Ferredoxin III from Alphaproteobacteria posed a problem of mixed chemistry. At the site considered here, arginine and lysine side chains lay among valines, a proline and exposed backbone, spread over helices and loops. An antibody covering such a surface has to bury nonpolar atoms while compensating polar groups for the water they lose.

Target sequence: MSSFKTRDGTDYTPLYLTDINGATCIGCGRCFKVCPQSVMTLYGVDEAGEVLGIVTEDDDDDFDGELNRKIMKVEHPGACIGCNACARVCPKNCQTHVPAGELAA

Starting antibody Fv: VH: QVQLVQSGAEVKKPGASVKVSCKAFGYSVTDDYAHWVRQAPGQGLEWVGWINYNDGKTNYAQKFQGRVTMTRDTSISTAYMELSRLRSDDTAVYYCARAPGDTTYLDIWGQGTMVTVSS VL: DIQMTQSPSSVSASVGDRVTIACRASESVGDLLNWYQQRPGKAPQLLIYAADKLQSGVPSRFSGSGSGTDFTLTINSLQPEDFATYYCQQDFYKTETFGGGTKLEIK

Backbone model:
């Protein structure tokens, strides 16, 4: 595997987001706000856990009163650049990150 | 009534360890986080870290990595913080505090445990 | 590391006064800024969470405002029980940080 380096030549290992545990996610949106790519999407779910639709910051849609809670999902994992910004803000340890070398294995 | 009750004051020598307990009353701890915050005499609040009651995962401030261990026993609603290799600047009141499972702010605090480290 | 700077470090005021306490984060914390009150010899108590939301049981004379990096706690019409130390705290990052505190003294 190719090594990854900062601009000044320091080695680093990208940590790719591969999964978000919807059971522990509180739907706070922190990870979405800090992600530089379109990796994640916030969804509203009903009492049974069924997806109702996408939730945005500007939309107070309660899905005709069916909205139970919000969860973040990994929508486009291939867009992840491995910057680890989402891990710095997640309060519930619901994210799984895999080092770049381990994905290639 | 919801409350957190901590173990009593401790006096320790430099190099020793201390383990402080925090017992929850009046609610289920199952999904909550127990946070630990310390305050040296005359100083401000300093966040030490948290533990999740459900899965036992922890997150520590960088300053305490390698010296602090947080554990919990959900069956008795009790969280623990152990600080090793004590030095005089670890003298402080150690508070536990609750973050309810769907929040991140600290809504209930224990009474504090004074830990004094002196030779 | 996120630095949380409170100002002033202390303030003297009289019962009935309006007091404003500032908190500045070294980088944006969105709206995720909390305020705690600590009376002498007591544990801290939550006053405000998410910048401007009053915790249950907190008097309406307390209010919070701000977003991003600059936040303010305001106490309208000070009461004798309000003389305490006030701390801001960011919980946007999972490594949480408190401000240095502002001591409010009776004059």
């Amino acid at each position: 595997m190719s090594s990854f380096k900062t601009r000044d030549g320091t080695d680093y290992t990208p940590l790719y987001l591969t999964d978000i545990n919807g059971a522990t996610c509180i739907g706070c949106g922190r990870c979405f706000k800090v992600c530089p790519q379109s990796v994640m999407t916030l969804y509203g779910v009903d009492e049974a856990g069924e997806v109702l639709g996408i939730v945005t910051e500007d939309d107070d849609d309660d899905f005709d009163g069916e909205l139970n809670r919000k969860i973040m999902k990994v929508e486009h994992p291939g867009a992840c650049i491995g910057c680890n910004a989402c891990a710095r803000v997640c309060p519930k340890n619901c994210q799984t990150h895999v080092p770049a070398g381990e994905l290639a294995a | 009534q919801v409350q957190l009750v901590q173990s009593g004051a401790e006096v320790k020598k430099p190099g020793a360890s201390v383990k402080v307990s925090c017992k929850a009353f009046g609610y289920s701890v199952t999904d909550d986080y127990a946070h630990w915050v310390r305050q040296a005499p005359g100083q401000g609040l300093e966040w030490v870290g948290w533990i999740n009651y459900n899965d036992g995962k922890t997150n520590y401030a960088q300053k305490f990595q390698g010296r602090v261990t947080m554990t919990r026993d959900t069956s008795i609603s009790t969280a623990y913080m152990e600080l090793s290799r004590l030095r005089s600047d670890d003298t402080a009141v150690y508070y536990c505090a609750r973050a309810p499972g769907d929040t991140t702010y600290l809504d209930i605090w224990g009474q504090g445990t004074m830990v004094t480290v002196s030779s | 590391d996120i630095q949380m700077t409170q100002s002033p470090s202390s303030v003297s005021a009289s019962v009935g006064d309006r007091v404003t306490i500032a908190c500045r984060a070294s980088e944006s914390v969105g709206d995720l800024l909390n305020w705690y009150q600590q009376r002498p010899g007591k544990a801290p108590q939550l006053l405000i969470y998410a910048a401007d939301k009053l915790q249950s049981g907190v008097p309406s004379r307390f209010s919070g405002s701000g977003s991003g990096t600059d936040f303010t706690l305001t106490i309208n019409s000070l009461q004798p029980e309000d003389f305490a130390t006030y701390y801001c705290q960011q919980d946007f990052y999972k490594t949480e940080t408190f401000g240095g505190g502002t001591k409010l003294e009776i004059k």

All structures were computed, and every verdict on binding came from a calculated interface score, not an experiment. Residues are numbered sequentially along each chain, without a standard antibody scheme.

In the starting model, light-chain residues 91 to 94 of CDR-L3 ran across target Arg30, Val34, Arg88, Val89 and Asn93, while light-chain Leu32 rested against target Arg30. Heavy-chain Tyr33, Gly101 and Thr103 gathered around target Lys92, heavy-chain Trp50 met target Asn93, and heavy-chain Thr104 spanned target Arg30 and Pro91. This design was the current lead at the outset, and each round was built on and compared with the lead of that moment.

## Round 1: CDR-H3 and CDR-L3

Heavy-chain Pro100Glu/Asp102Leu/Thr103Glu, together with light-chain Lys94Gln, was predicted to impair binding. The original heavy-chain residues all bordered target Lys92, with Thr103 hydrogen bonding to it through its backbone, while light-chain Lys94 bonded to target Arg88 and Asn93. The variant could not be placed reliably on the target, and no single edit could be blamed.

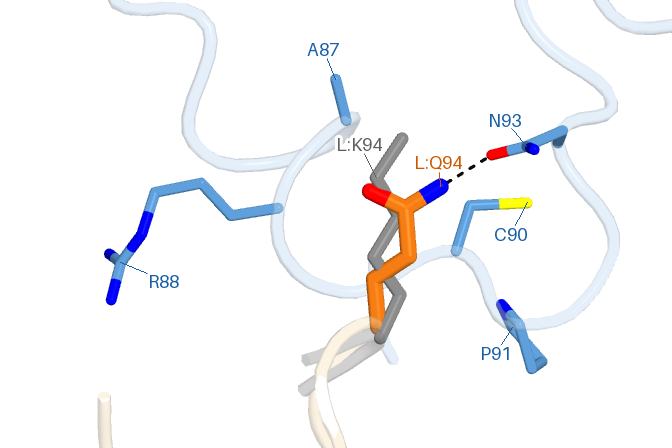
Light-chain Lys94Gln is shown near target Arg88 and Asn93, with the old side chain gray, the new one orange and target residues blue. Here and below, any dashes link polar atoms that lie close in one sampled model; the description keeps to bonds found in a majority of the models.

## Round 2: Light-chain position 94

With light-chain Lys94Leu alone, predicted binding was weaker. Lysine had made a backbone-to-backbone hydrogen bond with target Arg88 and also bonded to target Asn93, whereas the variant had no dependable pose. Leucine keeps the backbone groups but lacks a polar tip, which suggested that the side chain mattered here.

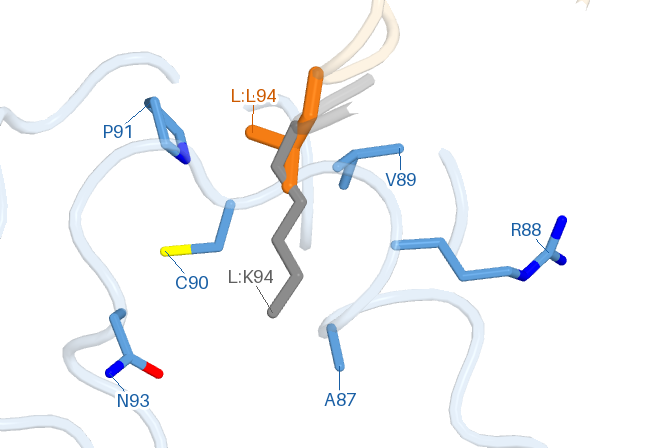
Light-chain Lys94Leu appears beside target Arg88, Cys90 and Asn93.

## Round 3: Light-chain position 93

Light-chain Tyr93Asp was inferior by the score. The tyrosine had lain against target Arg88 and Val89, and no convincing complex emerged without it. Although aspartate might attract an arginine, it probably could not replace a broad ring against these helical residues.

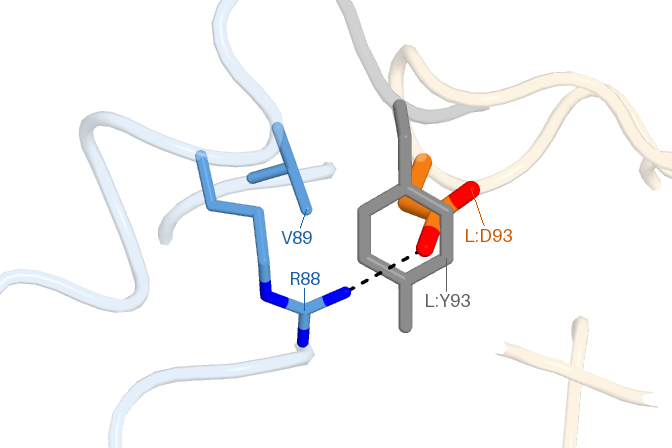
Light-chain Tyr93Asp is drawn with target Arg88 and Val89.

## Round 4: Light-chain position 92

Predicted affinity decreased with light-chain Phe92Met. Phenylalanine had covered target Arg30, Val34 and Val89 while its backbone hydrogen bonded to the arginine. The variant's placement was uncertain, but the result suggested that a flexible hydrophobic chain was a poor substitute for a flat, rigid ring.

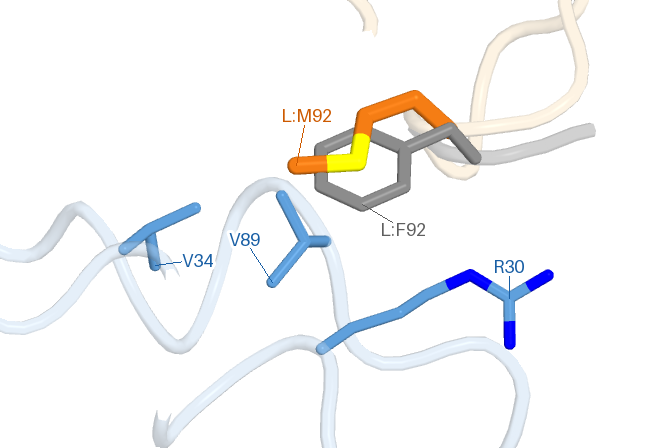
Light-chain Phe92Met is shown among target Arg30, Val34 and Val89.

## Round 5: Light-chain position 96

Light-chain Glu96Trp left predicted binding essentially unchanged. The glutamate, in CDR-L3, had made no persistent contact, whereas tryptophan reached target Pro91. Aromatic rings often sit well against proline, but this added contact brought no clear benefit, and the edit was not kept.

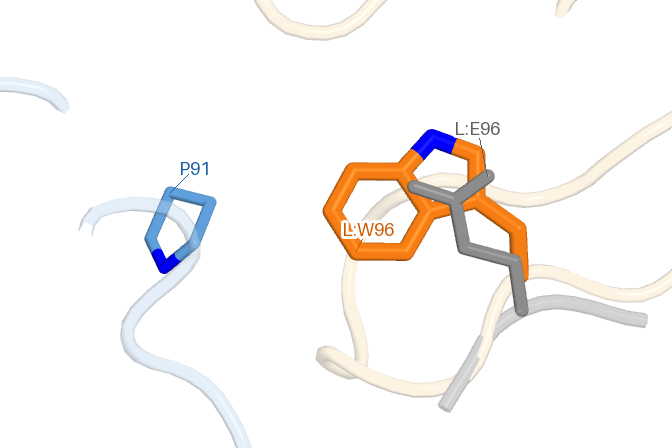
Light-chain Glu96Trp appears next to target Pro91.

## Round 6: CDR-H1, CDR-H3 and CDR-L3

A variant combining heavy-chain Tyr33Glu/Gly101Asp with light-chain Phe92Tyr/Lys94Val was expected to be a weaker binder. Heavy-chain Tyr33 had leaned on target Lys92 and bonded to its backbone, and the backbone of heavy-chain Gly101 had bonded to the same lysine. With CDR-L3 contact residues altered too, and no trustworthy pose, the loss could not be apportioned.

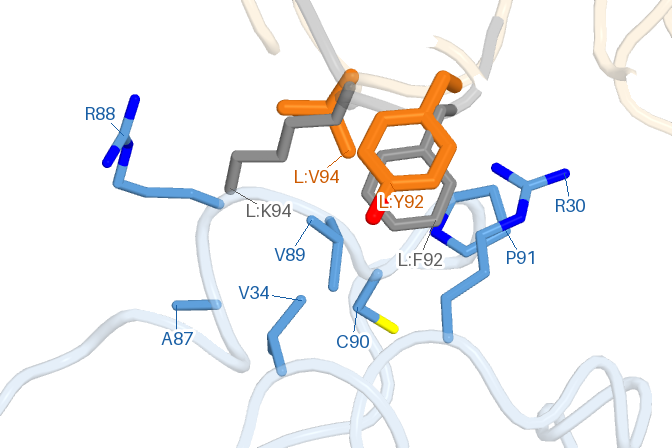
Light-chain Phe92Tyr/Lys94Val is drawn with target Arg30, Val34, Arg88 and Val89.

## Round 7: Light-chain position 92

Light-chain Phe92Val was predicted to impair binding, and the model did not settle on a bound arrangement. Short, branched valine presumably could not span target Arg30, Val34 and Val89 as the ring had. As with methionine, being nonpolar appeared insufficient.

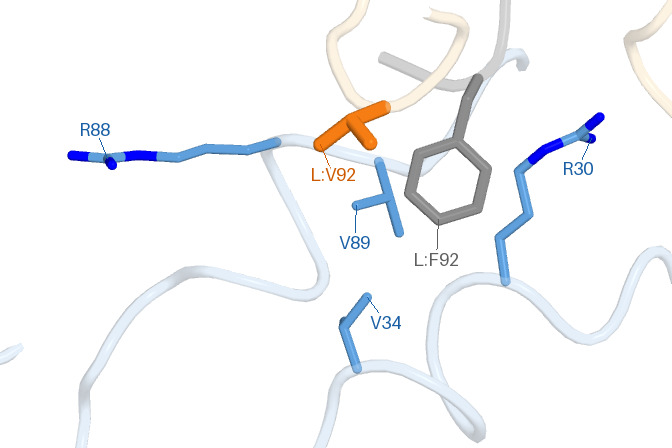
Light-chain Phe92Val is shown near target Arg30, Val34 and Val89.

## Round 8: Heavy-chain position 102

Predicted binding was weaker after heavy-chain Asp102Gly. The aspartate had only grazed target Ile26 and Lys92, so its contacts did not explain the decline or the variant's uncertain pose. One possibility was that glycine made CDR-H3 too flexible to hold the neighbouring backbone in place.

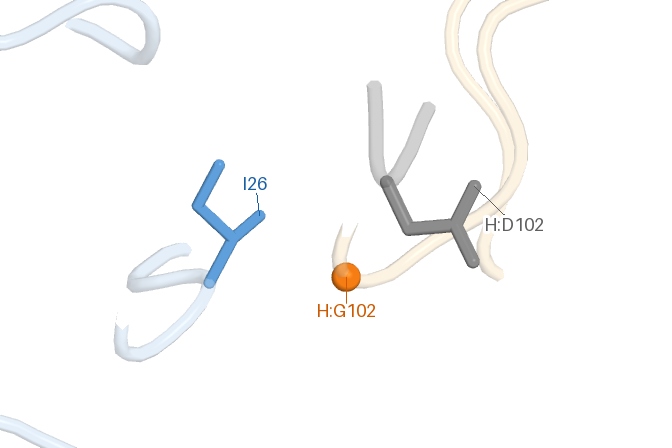
Heavy-chain Asp102Gly appears beside target Ile26.

## Round 9: Light-chain position 91

Light-chain Asp91Gln was inferior by the score, leaving the starting design as the current lead. Aspartate had hydrogen bonded to target Arg30 through its backbone, and the glutamine variant yielded no reliable contacts. Since glutamine has the same backbone, the cost may have come from added length or from losing a negative charge near the arginine.

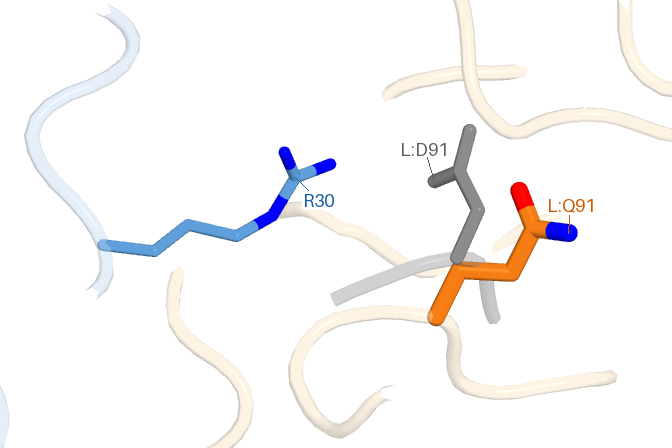
Light-chain Asp91Gln is drawn with target Arg30.

## Round 10: Light-chain position 32

Predicted affinity increased with light-chain Leu32Tyr in CDR-L1. Like leucine, tyrosine rested against target Arg30, but it also hydrogen bonded to the backbone of target Cys28. A ring tipped with a hydroxyl seemed to suit a spot offering both an arginine to lie against and an accessible peptide group. This variant became the current lead.

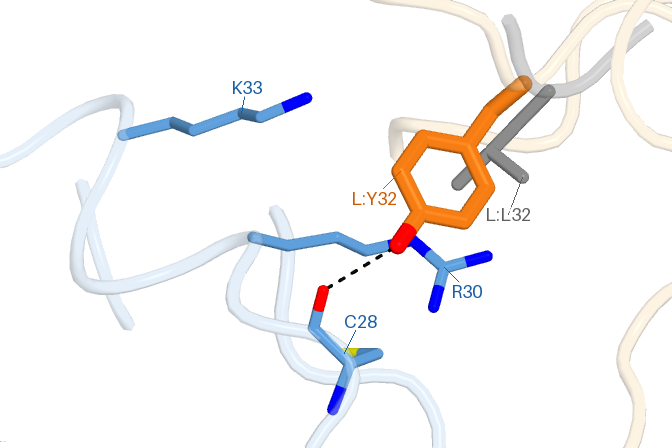
Light-chain Leu32Tyr is shown with target Cys28, Arg30 and Lys33.

## Round 11: Light-chain position 92

Light-chain Phe92Tyr was comparable to the current lead by the score. Tyrosine preserved the backbone bond to target Arg30 and the packing against target Arg30 and Val89, though not Val34. Elsewhere, heavy-chain Trp50 gained a hydrogen bond to the backbone of target Pro91 and contact with target Lys92 and Asn93, while light-chain Tyr32 lost its bond to target Cys28. These shifts apparently balanced, and phenylalanine was retained.

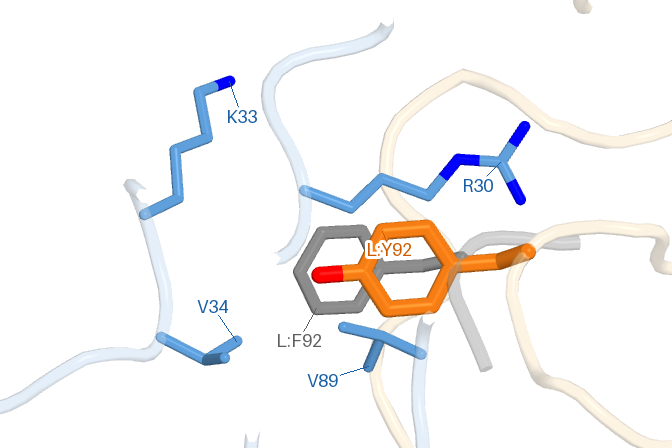
Light-chain Phe92Tyr appears among target Arg30, Lys33, Val34 and Val89.

## Round 12: Light-chain position 92

With light-chain Phe92Glu, predicted binding was far weaker. The ring's contacts with target Arg30, Val34 and Val89 gave way to an unresolved pose. Despite the basic residues nearby, a carboxylate here would probably have faced the valines, shedding water with little compensation.

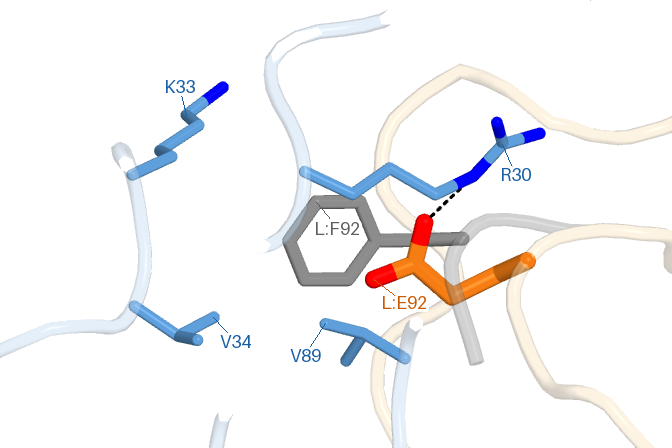
Light-chain Phe92Glu is drawn near target Arg30, Lys33, Val34 and Val89.

## Round 13: Heavy-chain position 104

Heavy-chain Thr104Asp was predicted to impair binding severely. This CDR-H3 threonine had hydrogen bonded to target Arg30 and nestled against target Pro91, roles that suit a side chain bearing both a hydroxyl and a methyl group. Aspartate gave no credible complex, perhaps because it supplied charge where a small, partly nonpolar group had fitted.

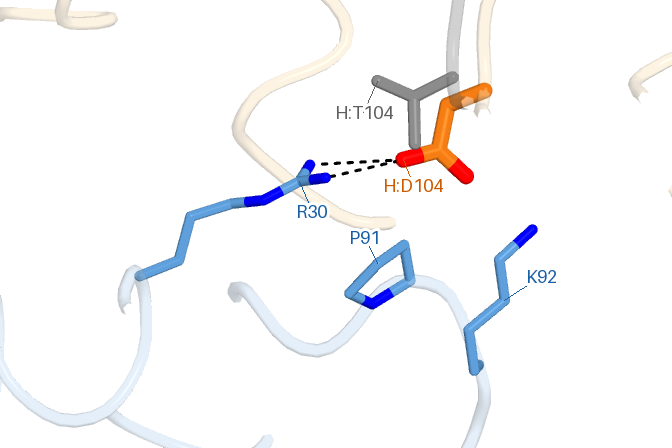
Heavy-chain Thr104Asp is shown with target Arg30, Pro91 and Lys92.

## Round 14: CDR-H3 and CDR-L3

Heavy-chain Pro100Asn/Asp102Gly with light-chain Asp91Thr/Phe92His was far inferior by the score. Both original light-chain residues had made backbone bonds to target Arg30, while the heavy-chain pair had only brushed the target. No new contacts could be assigned with confidence. Heavy-chain Asp102Gly had already been unfavorable alone, and both light-chain positions had proved sensitive, but their shares here were unknown.

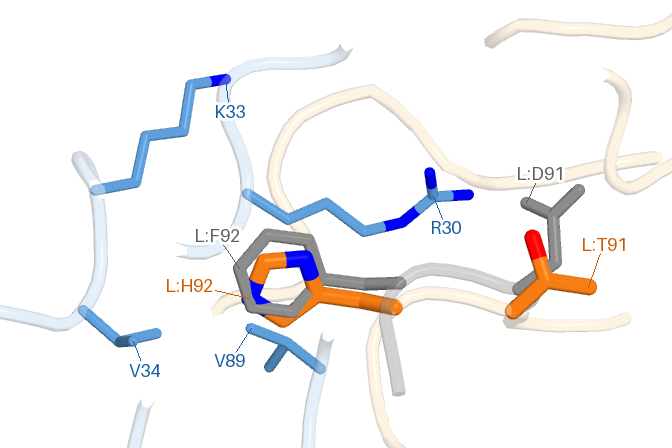
Light-chain Asp91Thr/Phe92His is overlaid on the earlier design's pose, beside target Arg30, Val34 and Val89.

## Round 15: CDR-H3 and CDR-L1

After heavy-chain Pro100Ala/Thr104Ala and light-chain Gly30Glu/Tyr32Ile, predicted affinity decreased sharply. Heavy-chain Thr104 had bonded to target Arg30, and light-chain Tyr32 to target Cys28. Removing their hydroxyls was a plausible cause, although the simultaneous edits and poorly defined pose prevented a firm conclusion. The round 10 design remained the current lead.

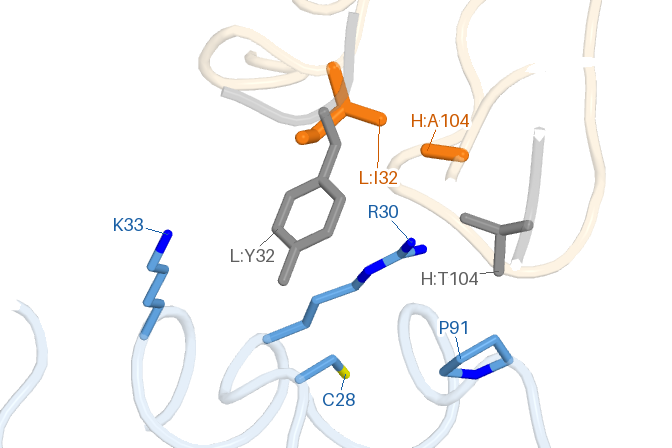
Light-chain Tyr32Ile and heavy-chain Thr104Ala appear with target Cys28, Arg30 and Pro91.

## Round 16: Light-chain position 30

Light-chain Gly30Asp was predicted to improve binding. The glycine in CDR-L1 had made no lasting contact, whereas aspartate lay against target Lys33 and formed a salt bridge with it. The gain probably came from pairing with this helical lysine without sacrificing an existing contact. The edit joined light-chain Leu32Tyr in the current lead.

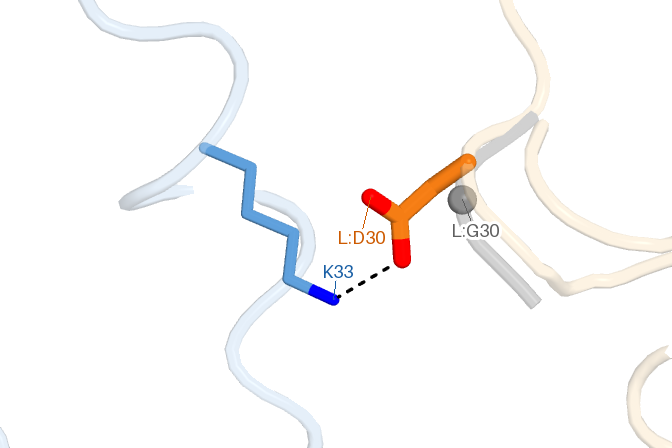
Light-chain Gly30Asp is drawn beside target Lys33.

## Round 17: Light-chain position 32

The light-chain Tyr32Asp variant was expected to be a weaker binder and was set aside. Aspartate formed a salt bridge with target Arg30, but gave up tyrosine's packing against that residue and its hydrogen bond to target Cys28. In this background, the ion pair apparently did not repay those losses.

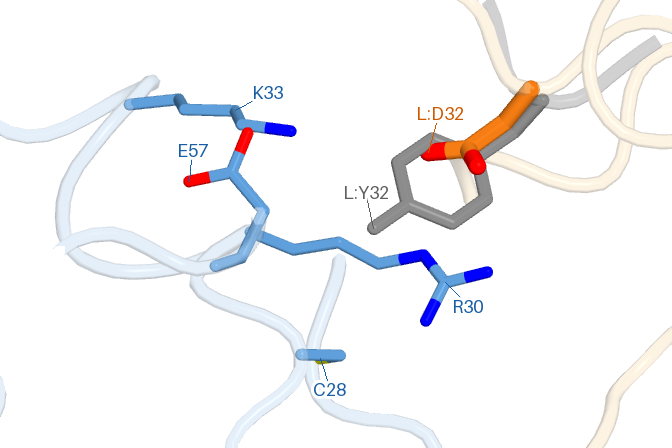
Light-chain Tyr32Asp is shown near target Cys28, Arg30 and Lys33.

## Round 18: CDR-H3, CDR-L1 and CDR-L3

Heavy-chain Ala99Asp with light-chain Tyr32Asp/Thr95Pro/Glu96Trp was superior by the score and became the current lead. Of the replaced residues, only light-chain Tyr32 had steadily touched the target. Now heavy-chain Asp99 formed a salt bridge with target Lys92, light-chain Trp96 lay against target Pro91, and light-chain Asp32 both packed and paired with target Arg30. Light-chain Pro95 made no steady contact, though it may have stiffened CDR-L3.

Elsewhere, heavy-chain Trp50 gained a bond to the backbone of target Pro91 and contact with target Lys92, and heavy-chain Asn59 reached target Asn93, while light-chain Phe92 lost its backbone bond to target Arg30. Tried singly, light-chain Tyr32Asp had been unfavorable and Glu96Trp, in an earlier background, neutral. The improvement could therefore be credited only to the combination.

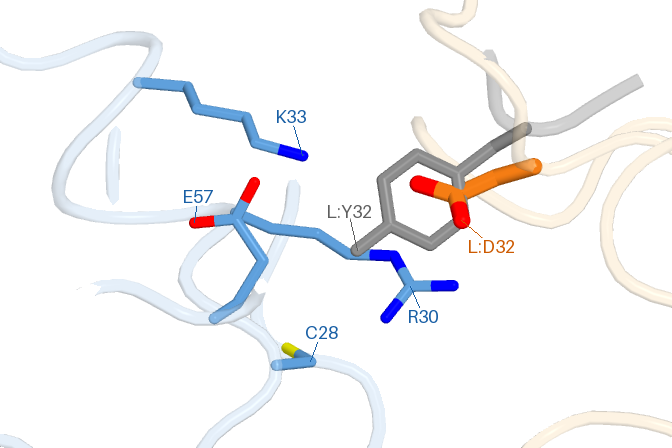
Light-chain Tyr32Asp appears with target Cys28, Arg30, Lys33 and Glu57.

## The resulting design and its interface

The round 18 design was the best overall, far superior to the start by the score and with a confidently modelled interface. Relative to the start, it carried heavy-chain Ala99Asp and light-chain Gly30Asp/Leu32Asp/Thr95Pro/Glu96Trp.

Final sequence: VH: QVQLVQSGAEVKKPGASVKVSCKAFGYSVTDDYAHWVRQAPGQGLEWVGWINYNDGKTNYAQKFQGRVTMTRDTSISTAYMELSRLRSDDTAVYYCARDPGDTTYLDIWGQGTMVTVSS VL: DIQMTQSPSSVSASVGDRVTIACRASESVDDDLNWYQQRPGKAPQLLIYAADKLQSGVPSRFSGSGSGTDFTLTINSLQPEDFATYYCQQDFYKPWTFGGGTKLEIK

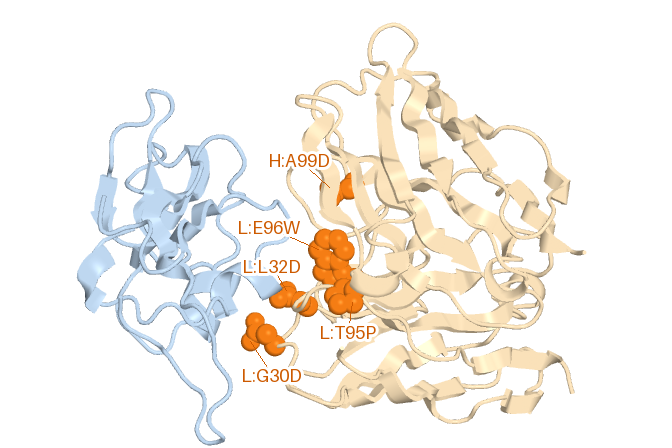
The whole final complex is shown with the target pale blue, the binder pale orange and side chains that differ from the start as orange spheres.

The predictions favored aromatic packing surrounded by well-placed aspartates. Light-chain position 92 was best served by phenylalanine or tyrosine against target Arg30 and Val89, with light-chain Tyr93 covering target Arg88 and Val89. Light-chain Lys94 supplied a long polar side chain and, in the final model, bonded to target Ala87, Arg88, Cys90 and Asn93. Small, neutral heavy-chain Thr104 linked target Arg30 and Pro91, while heavy-chain Tyr33 and Trp50 and light-chain Trp96 lined the target loop from Pro91 to Asn93.

Around these contacts, light-chain Asp30 paired with target Lys33, light-chain Asp32 and Asp91 with target Arg30, and heavy-chain Asp99 with target Lys92. Of the added aspartates, only light-chain Asp30 was shown to help the score alone, and at light-chain position 32 tyrosine was preferred in the direct comparison.

The predictions disfavored nonaromatic residues at light-chain position 92, leucine at light-chain 94, glutamine at light-chain 91 and glycine at heavy-chain 102. They also disfavored acids at light-chain 92 and 93 and heavy-chain 104, although each lay beside an arginine. On this basic surface, negative charge was most clearly favored where it added a partner while leaving existing packing intact.